# Shaping a nanobody against a UspA family protein

The starting design is a 112-residue nanobody that sits against β-strands and neighbouring helices of its target, a nucleotide-binding universal stress protein of the UspA family from Actinomycetes.

Target sequence: MDTGPVVVGVDGGPDSRRALIWAADYARTVDAPLIALTAFDVAPVFGPYAMSGAESPKKLEEQARQVLADTVRDTLGPDAVVQQLVMRGHPAESIVAASRDARLVVVGSRGRGGFAGMLLGSVSQHVVPHAHCPVVVLPRRDAD

Starting nanobody: EVQLVESGGGLVQAGGSLRLSCVASGISFFRSETAWYRQPPGNERDWVATILGSITNYADSVKGRFTVSRDNAKNTLYLQMNSLEPEDTATYYCWDQQNKIWGQGTLVTVSS

Co-folded model of the target and the binder:
Amino acid sequence: MDTGPVVVGVDGGPDSRRALIWAADYARTVDAPLIALTAFDVAPVFGPYAMSGAESPKKLEEQARQVLADTVRDTLGPDAVVQQLVMRGHPAESIVAASRDARLVVVGSRGRGGFAGMLLGSVSQHVVPHAHCPVVVLPRRDAD
Amino acid sequence: EVQLVESGGGLVQAGGSLRLSCVASGISFFRSETAWYRQPPGNERDWVATILGSITNYADSVKGRFTVSRDNAKNTLYLQMNSLEPEDTATYYCWDQQNKIWGQGTLVTVSS
Repeated sequence: MDTGPVVVGVDGGPDSRRALIWAADYARTVDAPLIALTAFDVAPVFGPYAMSGAESPKKLEEQARQVLADTVRDTLGPDAVVQQLVMRGHPAESIVAASRDARLVVVGSRGRGGFAGMLLGSVSQHVVPHAHCPVVVLPRRDAD
Repeated sequence: EVQLVESGGGLVQAGGSLRLSCVASGISFFRSETAWYRQPPGNERDWVATILGSITNYADSVKGRFTVSRDNAKNTLYLQMNSLEPEDTATYYCWDQQNKIWGQGTLVTVSS
């Protein structure tokens, strides 16, 4: 019997909101902690946007925290009990790292995945083959 | 009353090790994202490491040398610092994201 949290990746988009709803219901059903995880990337690249005065690492972190908090509140309500984690790094790698101790990882699909295909967004494409636990990928609905 | 108290700082020679502790009272770390930050002399406070549960995240400058951990039974956050360099000289602060509080800091001085 698996132990550990259910981890859901959140980027504020509609696919991640559906993933969050599904993950919350599943975590409640199995009596597991729910961790909503987002990441912001402060990669050391040369050039103005990596170290620009417009977007400091503190500012990027605060923006990521705001998106995460707003998404949880808007999706699950203000009283939802969800652990929230902001990681610095690439979103897909952050989710793979978290999967080592998770019973389940939940991600949305995105990109052009709403037409006919089994297309996965770049994050889910990386997470599925590298995760250390089961992965649920929520496909995009036609009406979305 | 919510309080975070850091300890374990001191003077150490380059290449040495220290272990910092942060004890929380009035709150539990169990469900909270917690972190270590440091403020070098004359500079702003910089992120060092984050932990929630067993999930950890490190600044590139400390990766492989520092380890963050947490003992929920003791309500204590730790930072094990190995292979210390003079550039690690700073006041180290504990941060609790859920309650948005800082500790008072513990000074680490690394001499060459």

Numbering runs sequentially along each chain, without an antibody scheme. The nanobody's CDR2 supplies much of the interface: L52 and I55 cover a hydrophobic patch formed by target I35, L85 and A98, S54 meets target D101, and N57 lies against target M87 while hydrogen-bonding to the backbone of target R88.

In CDR1, R31 rests on target Q83, and E33 engages target R65, L85 and V86, close to the like charge of target E61. Framework W47 leans on target R88, and Q97 in CDR3 on target R65.

All structures and binding effects here are computed by a predictive model rather than measured. Each mutant is compared with the baseline, the best design so far.

## N57L

What happens when leucine replaces this CDR2 asparagine? Predicted binding is sharply reduced, and the model finds no reliable placement for the mutant. Leucine could plausibly lie against target M87, but it has no amide, so the likely cost is the hydrogen bond to the backbone of target R88.

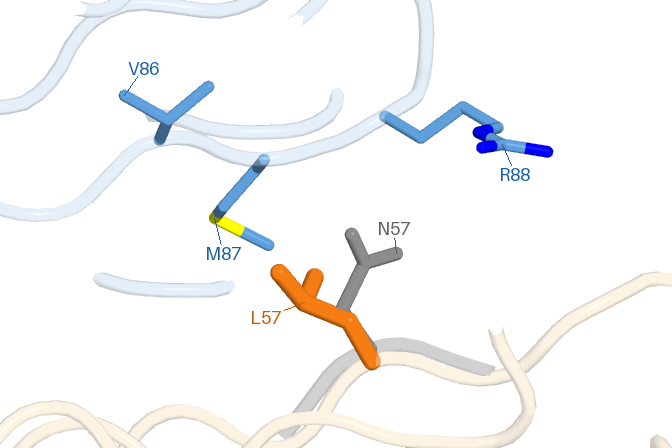
N57L overlaid on the baseline pose, with the old side chain gray, the new one orange, and target V86, M87 and R88 blue. The close-ups each come from a single predicted structure, whose polar contacts are dashed; the discussion ignores those that don't recur across predictions.

## R31L+S54K

Suppose CDR1 loses a positive charge and CDR2 gains one: how does the design fare? It scores far below the baseline. R31 touches target Q83 and S54 touches target D101 beforehand, but the mutant's contacts are too uncertain to read. This pair alone cannot tell us which mutation is responsible.

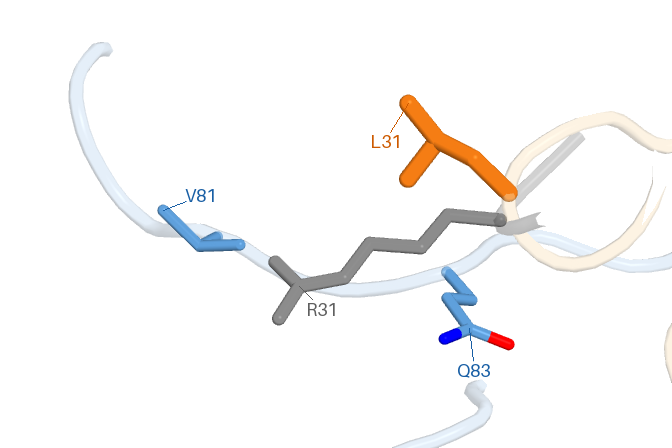
R31L overlaid on the baseline pose, near target V81 and Q83.

## S32H

Does it matter if a CDR1 serine becomes histidine? Predicted binding is improved, and S32H joins the baseline. Neither residue makes a lasting contact with the target, so the contacts do not explain the gain. An effect on the loop's shape is one possibility.

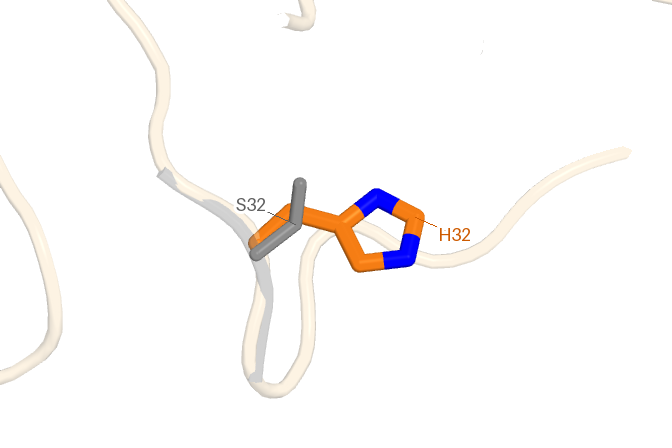
S32H, with no target residue close enough to draw.

## E33P

What does proline do one position along? It is predicted to diminish binding greatly, leaving no convincing complex. E33 forms a salt bridge with target R65, lies against L85 and hydrogen-bonds to the backbone of V86 on the same target strand. Proline removes the charge and constrains the nanobody's backbone, and either change could undo this arrangement.

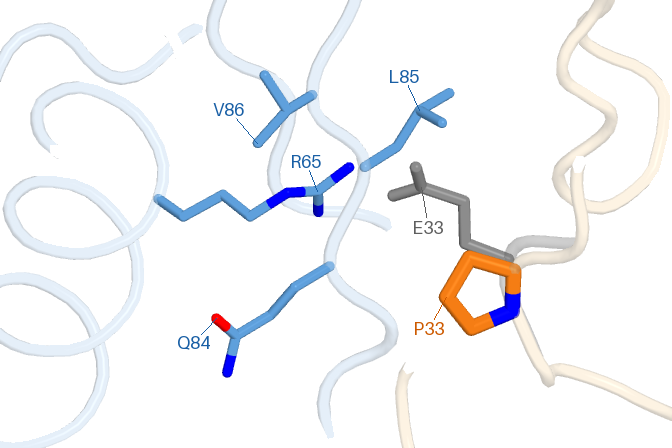
E33P on the baseline pose, with target R65, Q84, L85 and V86.

## N57V

How does valine serve at position 57? The mutant scores far below the baseline and cannot be placed with confidence. Valine is smaller than leucine but equally nonpolar, which again suggests that greasy contact with target M87 cannot replace the hydrogen bond to target R88.

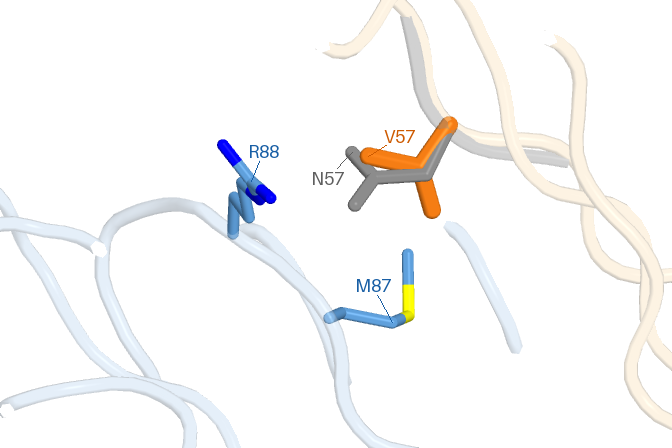
N57V on the baseline pose, beside target M87 and R88.

## T56K

And if the neighbouring threonine becomes lysine? This is expected to reduce affinity severely. T56 only grazes target M87, and the mutant has no dependable pose, so contacts explain little. The β-branched threonine may help hold nanobody I55 and N57 in position.

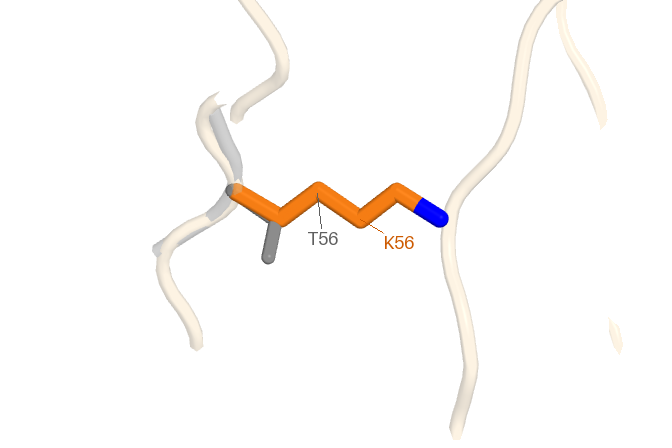
T56K on the baseline pose, with no target residue near enough to show.

## T50F+Q97I

What comes of making both CDR2 and CDR3 more hydrophobic? Predicted binding is greatly reduced, with no clear docking arrangement. In the baseline, T50 brushes target L85 and Q97 rests against target R65. Phenylalanine may crowd the strand, or isoleucine may suit the charged arginine poorly, but the two effects cannot be separated.

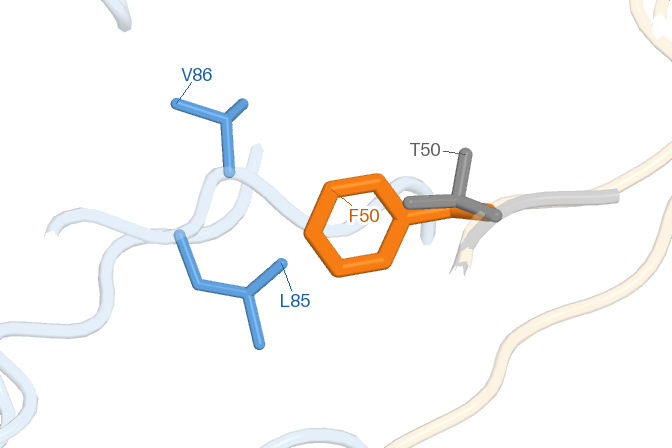
T50F overlaid on the baseline pose, with target L85 and V86.

## R31K

How does lysine compare with arginine in CDR1? Predicted binding is essentially unchanged, and the baseline keeps R31. Lysine lies against target Q83 as arginine does, suggesting that this contact does not require arginine's guanidinium group.

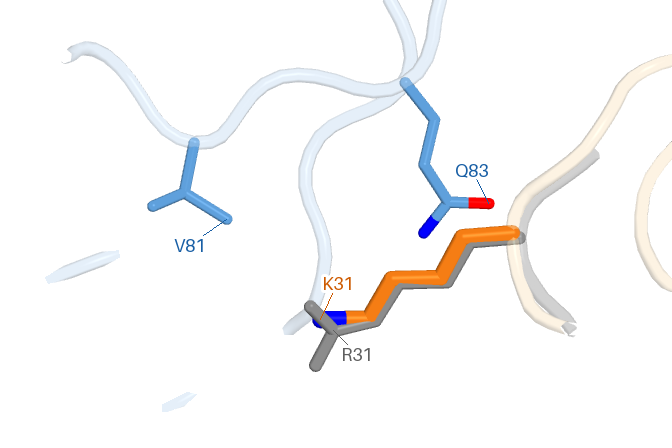
R31K beside target V81 and Q83.

## R31D+I55V

What follows from reversing that charge while shortening a CDR2 isoleucine? The pair scores far below the baseline, and its position on the target is unresolved. Before the change, R31 meets target Q83, and I55 nestles among target L85, M87 and A98. Valine may fill that hydrophobic space less well, though the aspartate could also be responsible.

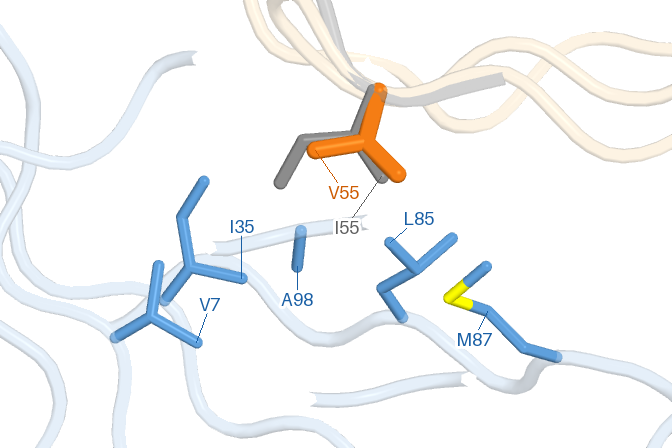
I55V on the baseline pose, with target V7, I35, L85, M87 and A98.

## F30S+S54K

How does S54K fare alongside a serine at CDR1 position 30? Together they are predicted to boost binding, and both enter the baseline. Position 30 has no stable target contact before or after, while K54 keeps serine's contact with target D101. A positive charge near that helix aspartate is plausibly helpful, although no salt bridge appears and neither mutation is tested alone. R31L now looks the likelier cause of the earlier pair's loss, though that mutant also lacks H32.

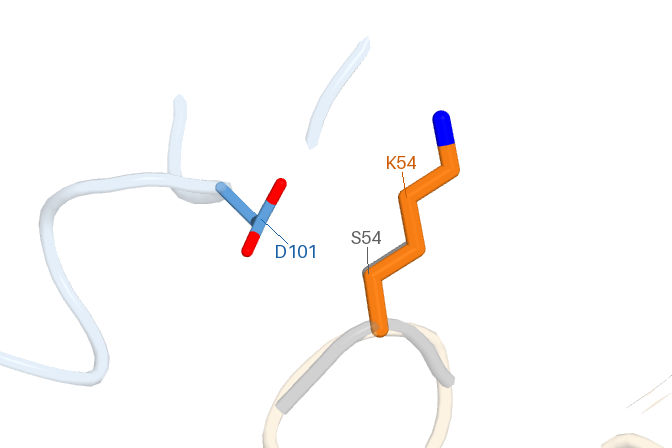
S54K next to target D101.

## L52T+K54Y

What if CDR2 takes threonine at 52 and tyrosine at 54? Expected affinity is much reduced, and no trustworthy complex emerges. L52 spans target I35, Q83 and L85, a surface that the smaller, more polar threonine probably covers poorly. Tyrosine also removes the positive charge beside target D101, so either mutation may contribute.

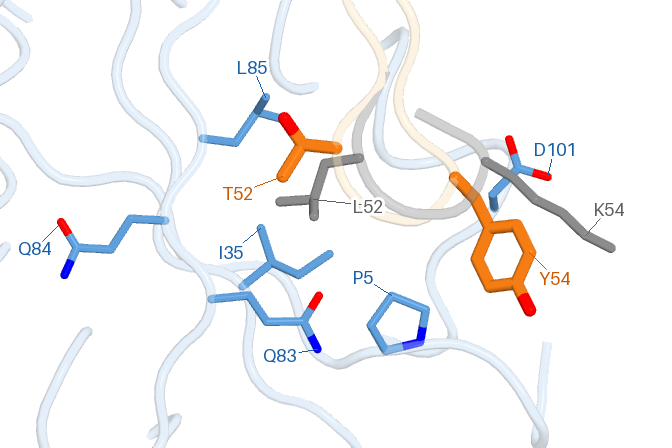
L52T+K54Y on the baseline pose, with target residues including I35, Q83, L85 and D101.

## R31N+I55M

Where do asparagine at 31 and methionine at 55 leave the design? It scores far below the baseline, without a reliable pose. R31 only skims target Q83 at this stage, whereas I55 contacts target L85, M87 and A98. That points toward a poor fit for the longer, flexible methionine, but the paired mutation prevents a firm assignment.

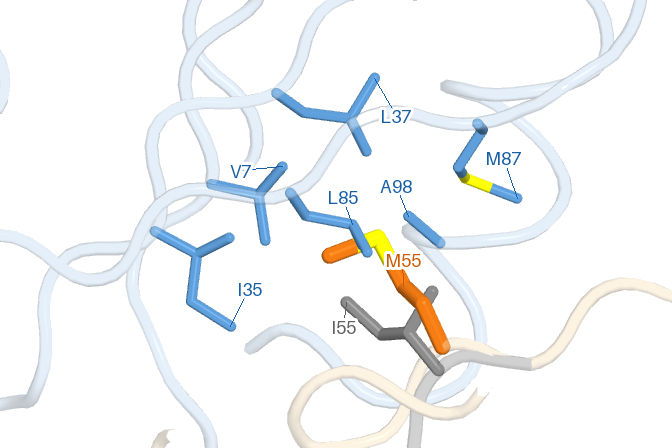
I55M on the baseline pose, with target residues including L85, M87 and A98.

## G53Q

What happens when a CDR2 glycine becomes glutamine? The mutation is expected to enhance affinity, and it is carried forward. Glycine has no persistent target contact, while Q53 lies against target I35 and hydrogen-bonds to target Q83. Its methylenes suit the first and its amide suits the second, apparently outweighing the loss of contact between nanobody I55 and target M87.

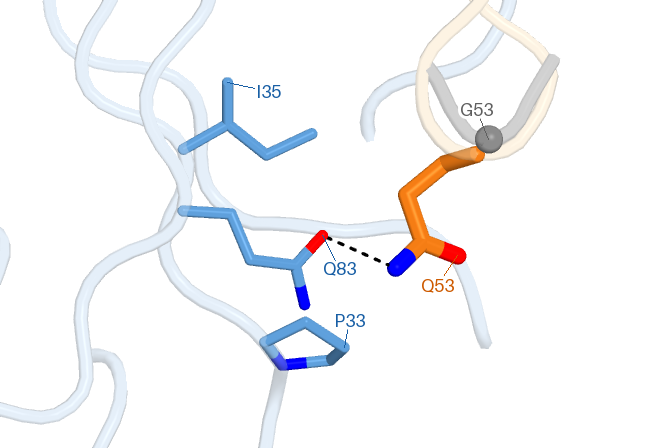
G53Q with target P33, I35 and Q83.

## L52Q

And what does glutamine do next door, at 52? Predicted binding is heavily reduced, and the model cannot settle on a placement. This time the leucine that covers target I35, Q83 and L85 is changed alone. Its largely hydrophobic site probably offers too little to compensate for burying an amide.

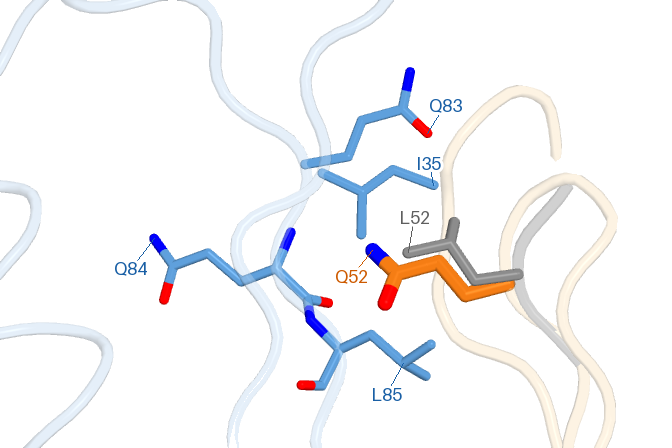
L52Q on the baseline pose, with target I35, Q83, Q84 and L85.

## N57S

How does a small polar residue perform at 57? Serine scores far below asparagine. It makes only glancing contact with target M87 and loses the hydrogen bond to the backbone of target R88. Nanobody E33 also loses its bond to the backbone of target V86. Polarity alone seems insufficient, and asparagine's reach may help align the nanobody along the strand.

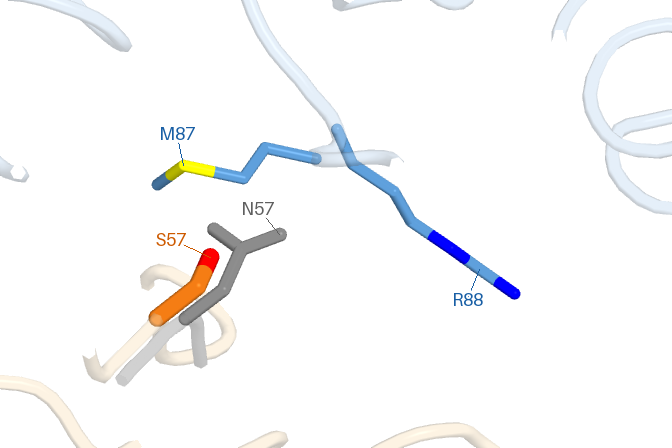
N57S beside target M87 and R88.

## R31P

What is the effect of proline at CDR1 position 31? The mutant scores about level with the baseline, so R31 stays. Contact with target Q83 dwindles to a light touch, suggesting that arginine's packing there contributes little in this design.

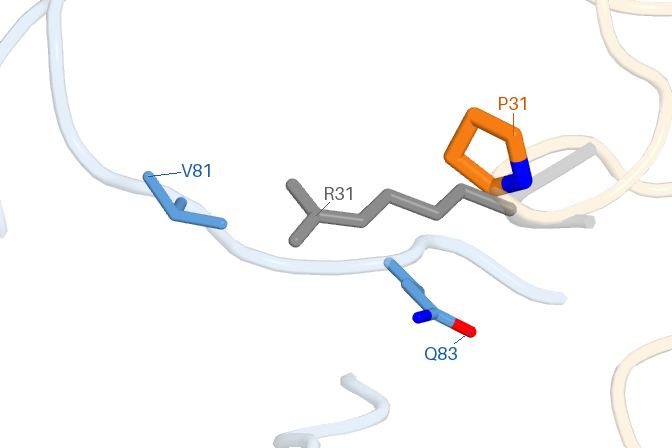
R31P near target V81 and Q83.

## S30D

Does a negative charge at position 30 make a difference? Predicted binding is about the same, and S30 is retained. Serine just brushes target Q83 and aspartate makes no consistent contact, as fits a position at the rim of the interface.

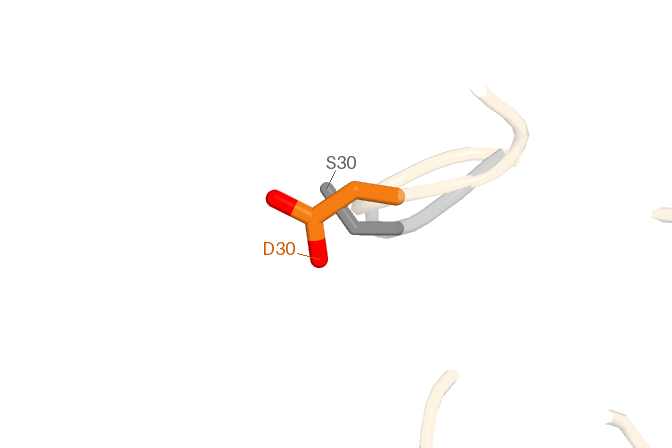
S30D, with no target residue within drawing range.

## What the predictions favor

The best design carries F30S+S32H+G53Q+S54K. It scores far above the starting nanobody, and its interface is modelled with confidence.

Final nanobody: EVQLVESGGGLVQAGGSLRLSCVASGISFSRHETAWYRQPPGNERDWVATILQKITNYADSVKGRFTVSRDNAKNTLYLQMNSLEPEDTATYYCWDQQNKIWGQGTLVTVSS

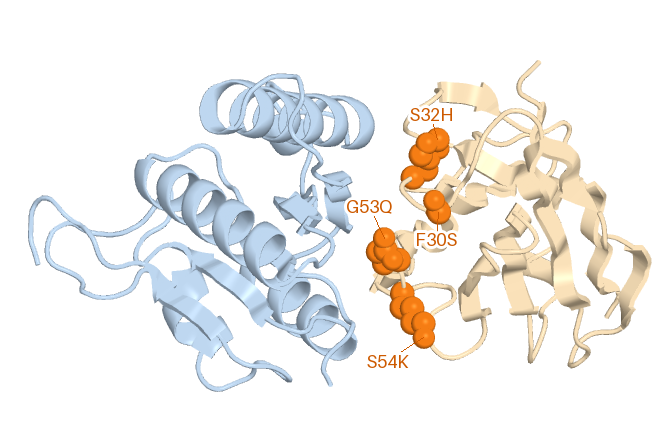
The whole final complex, with the target pale blue, the nanobody pale orange and the mutated side chains as orange spheres.

The predictions favor a binder that holds the target's Q83 to R88 strand with precisely placed polar groups. Glutamate at nanobody position 33 pairs with target R65 and bonds to the backbone of target V86, while asparagine at 57 reaches the backbone of target R88. Framework Y37 and W47 add a hydrogen bond and packing at target R88, though neither is varied, and nanobody Q97 rests on target R65.

Alongside these anchors, the favored CDR2 covers target I35, L85 and A98 with leucine at 52 and isoleucine at 55. Glutamine at 53 extends the interface across target I35 and Q83, and lysine at 54 sits by target D101. The evidence for 54 and 55 comes only from paired mutations. In CDR1, histidine is favored at 32 without an evident contact, while 30 accepts serine or aspartate and 31 accepts lysine or proline as well as arginine.

The predictions argue against leucine, valine or serine at nanobody position 57, proline at 33, a polar residue at 52 and lysine at 56. They also advise caution over resizing I55 or combining hydrophobic replacements at 50 and 97.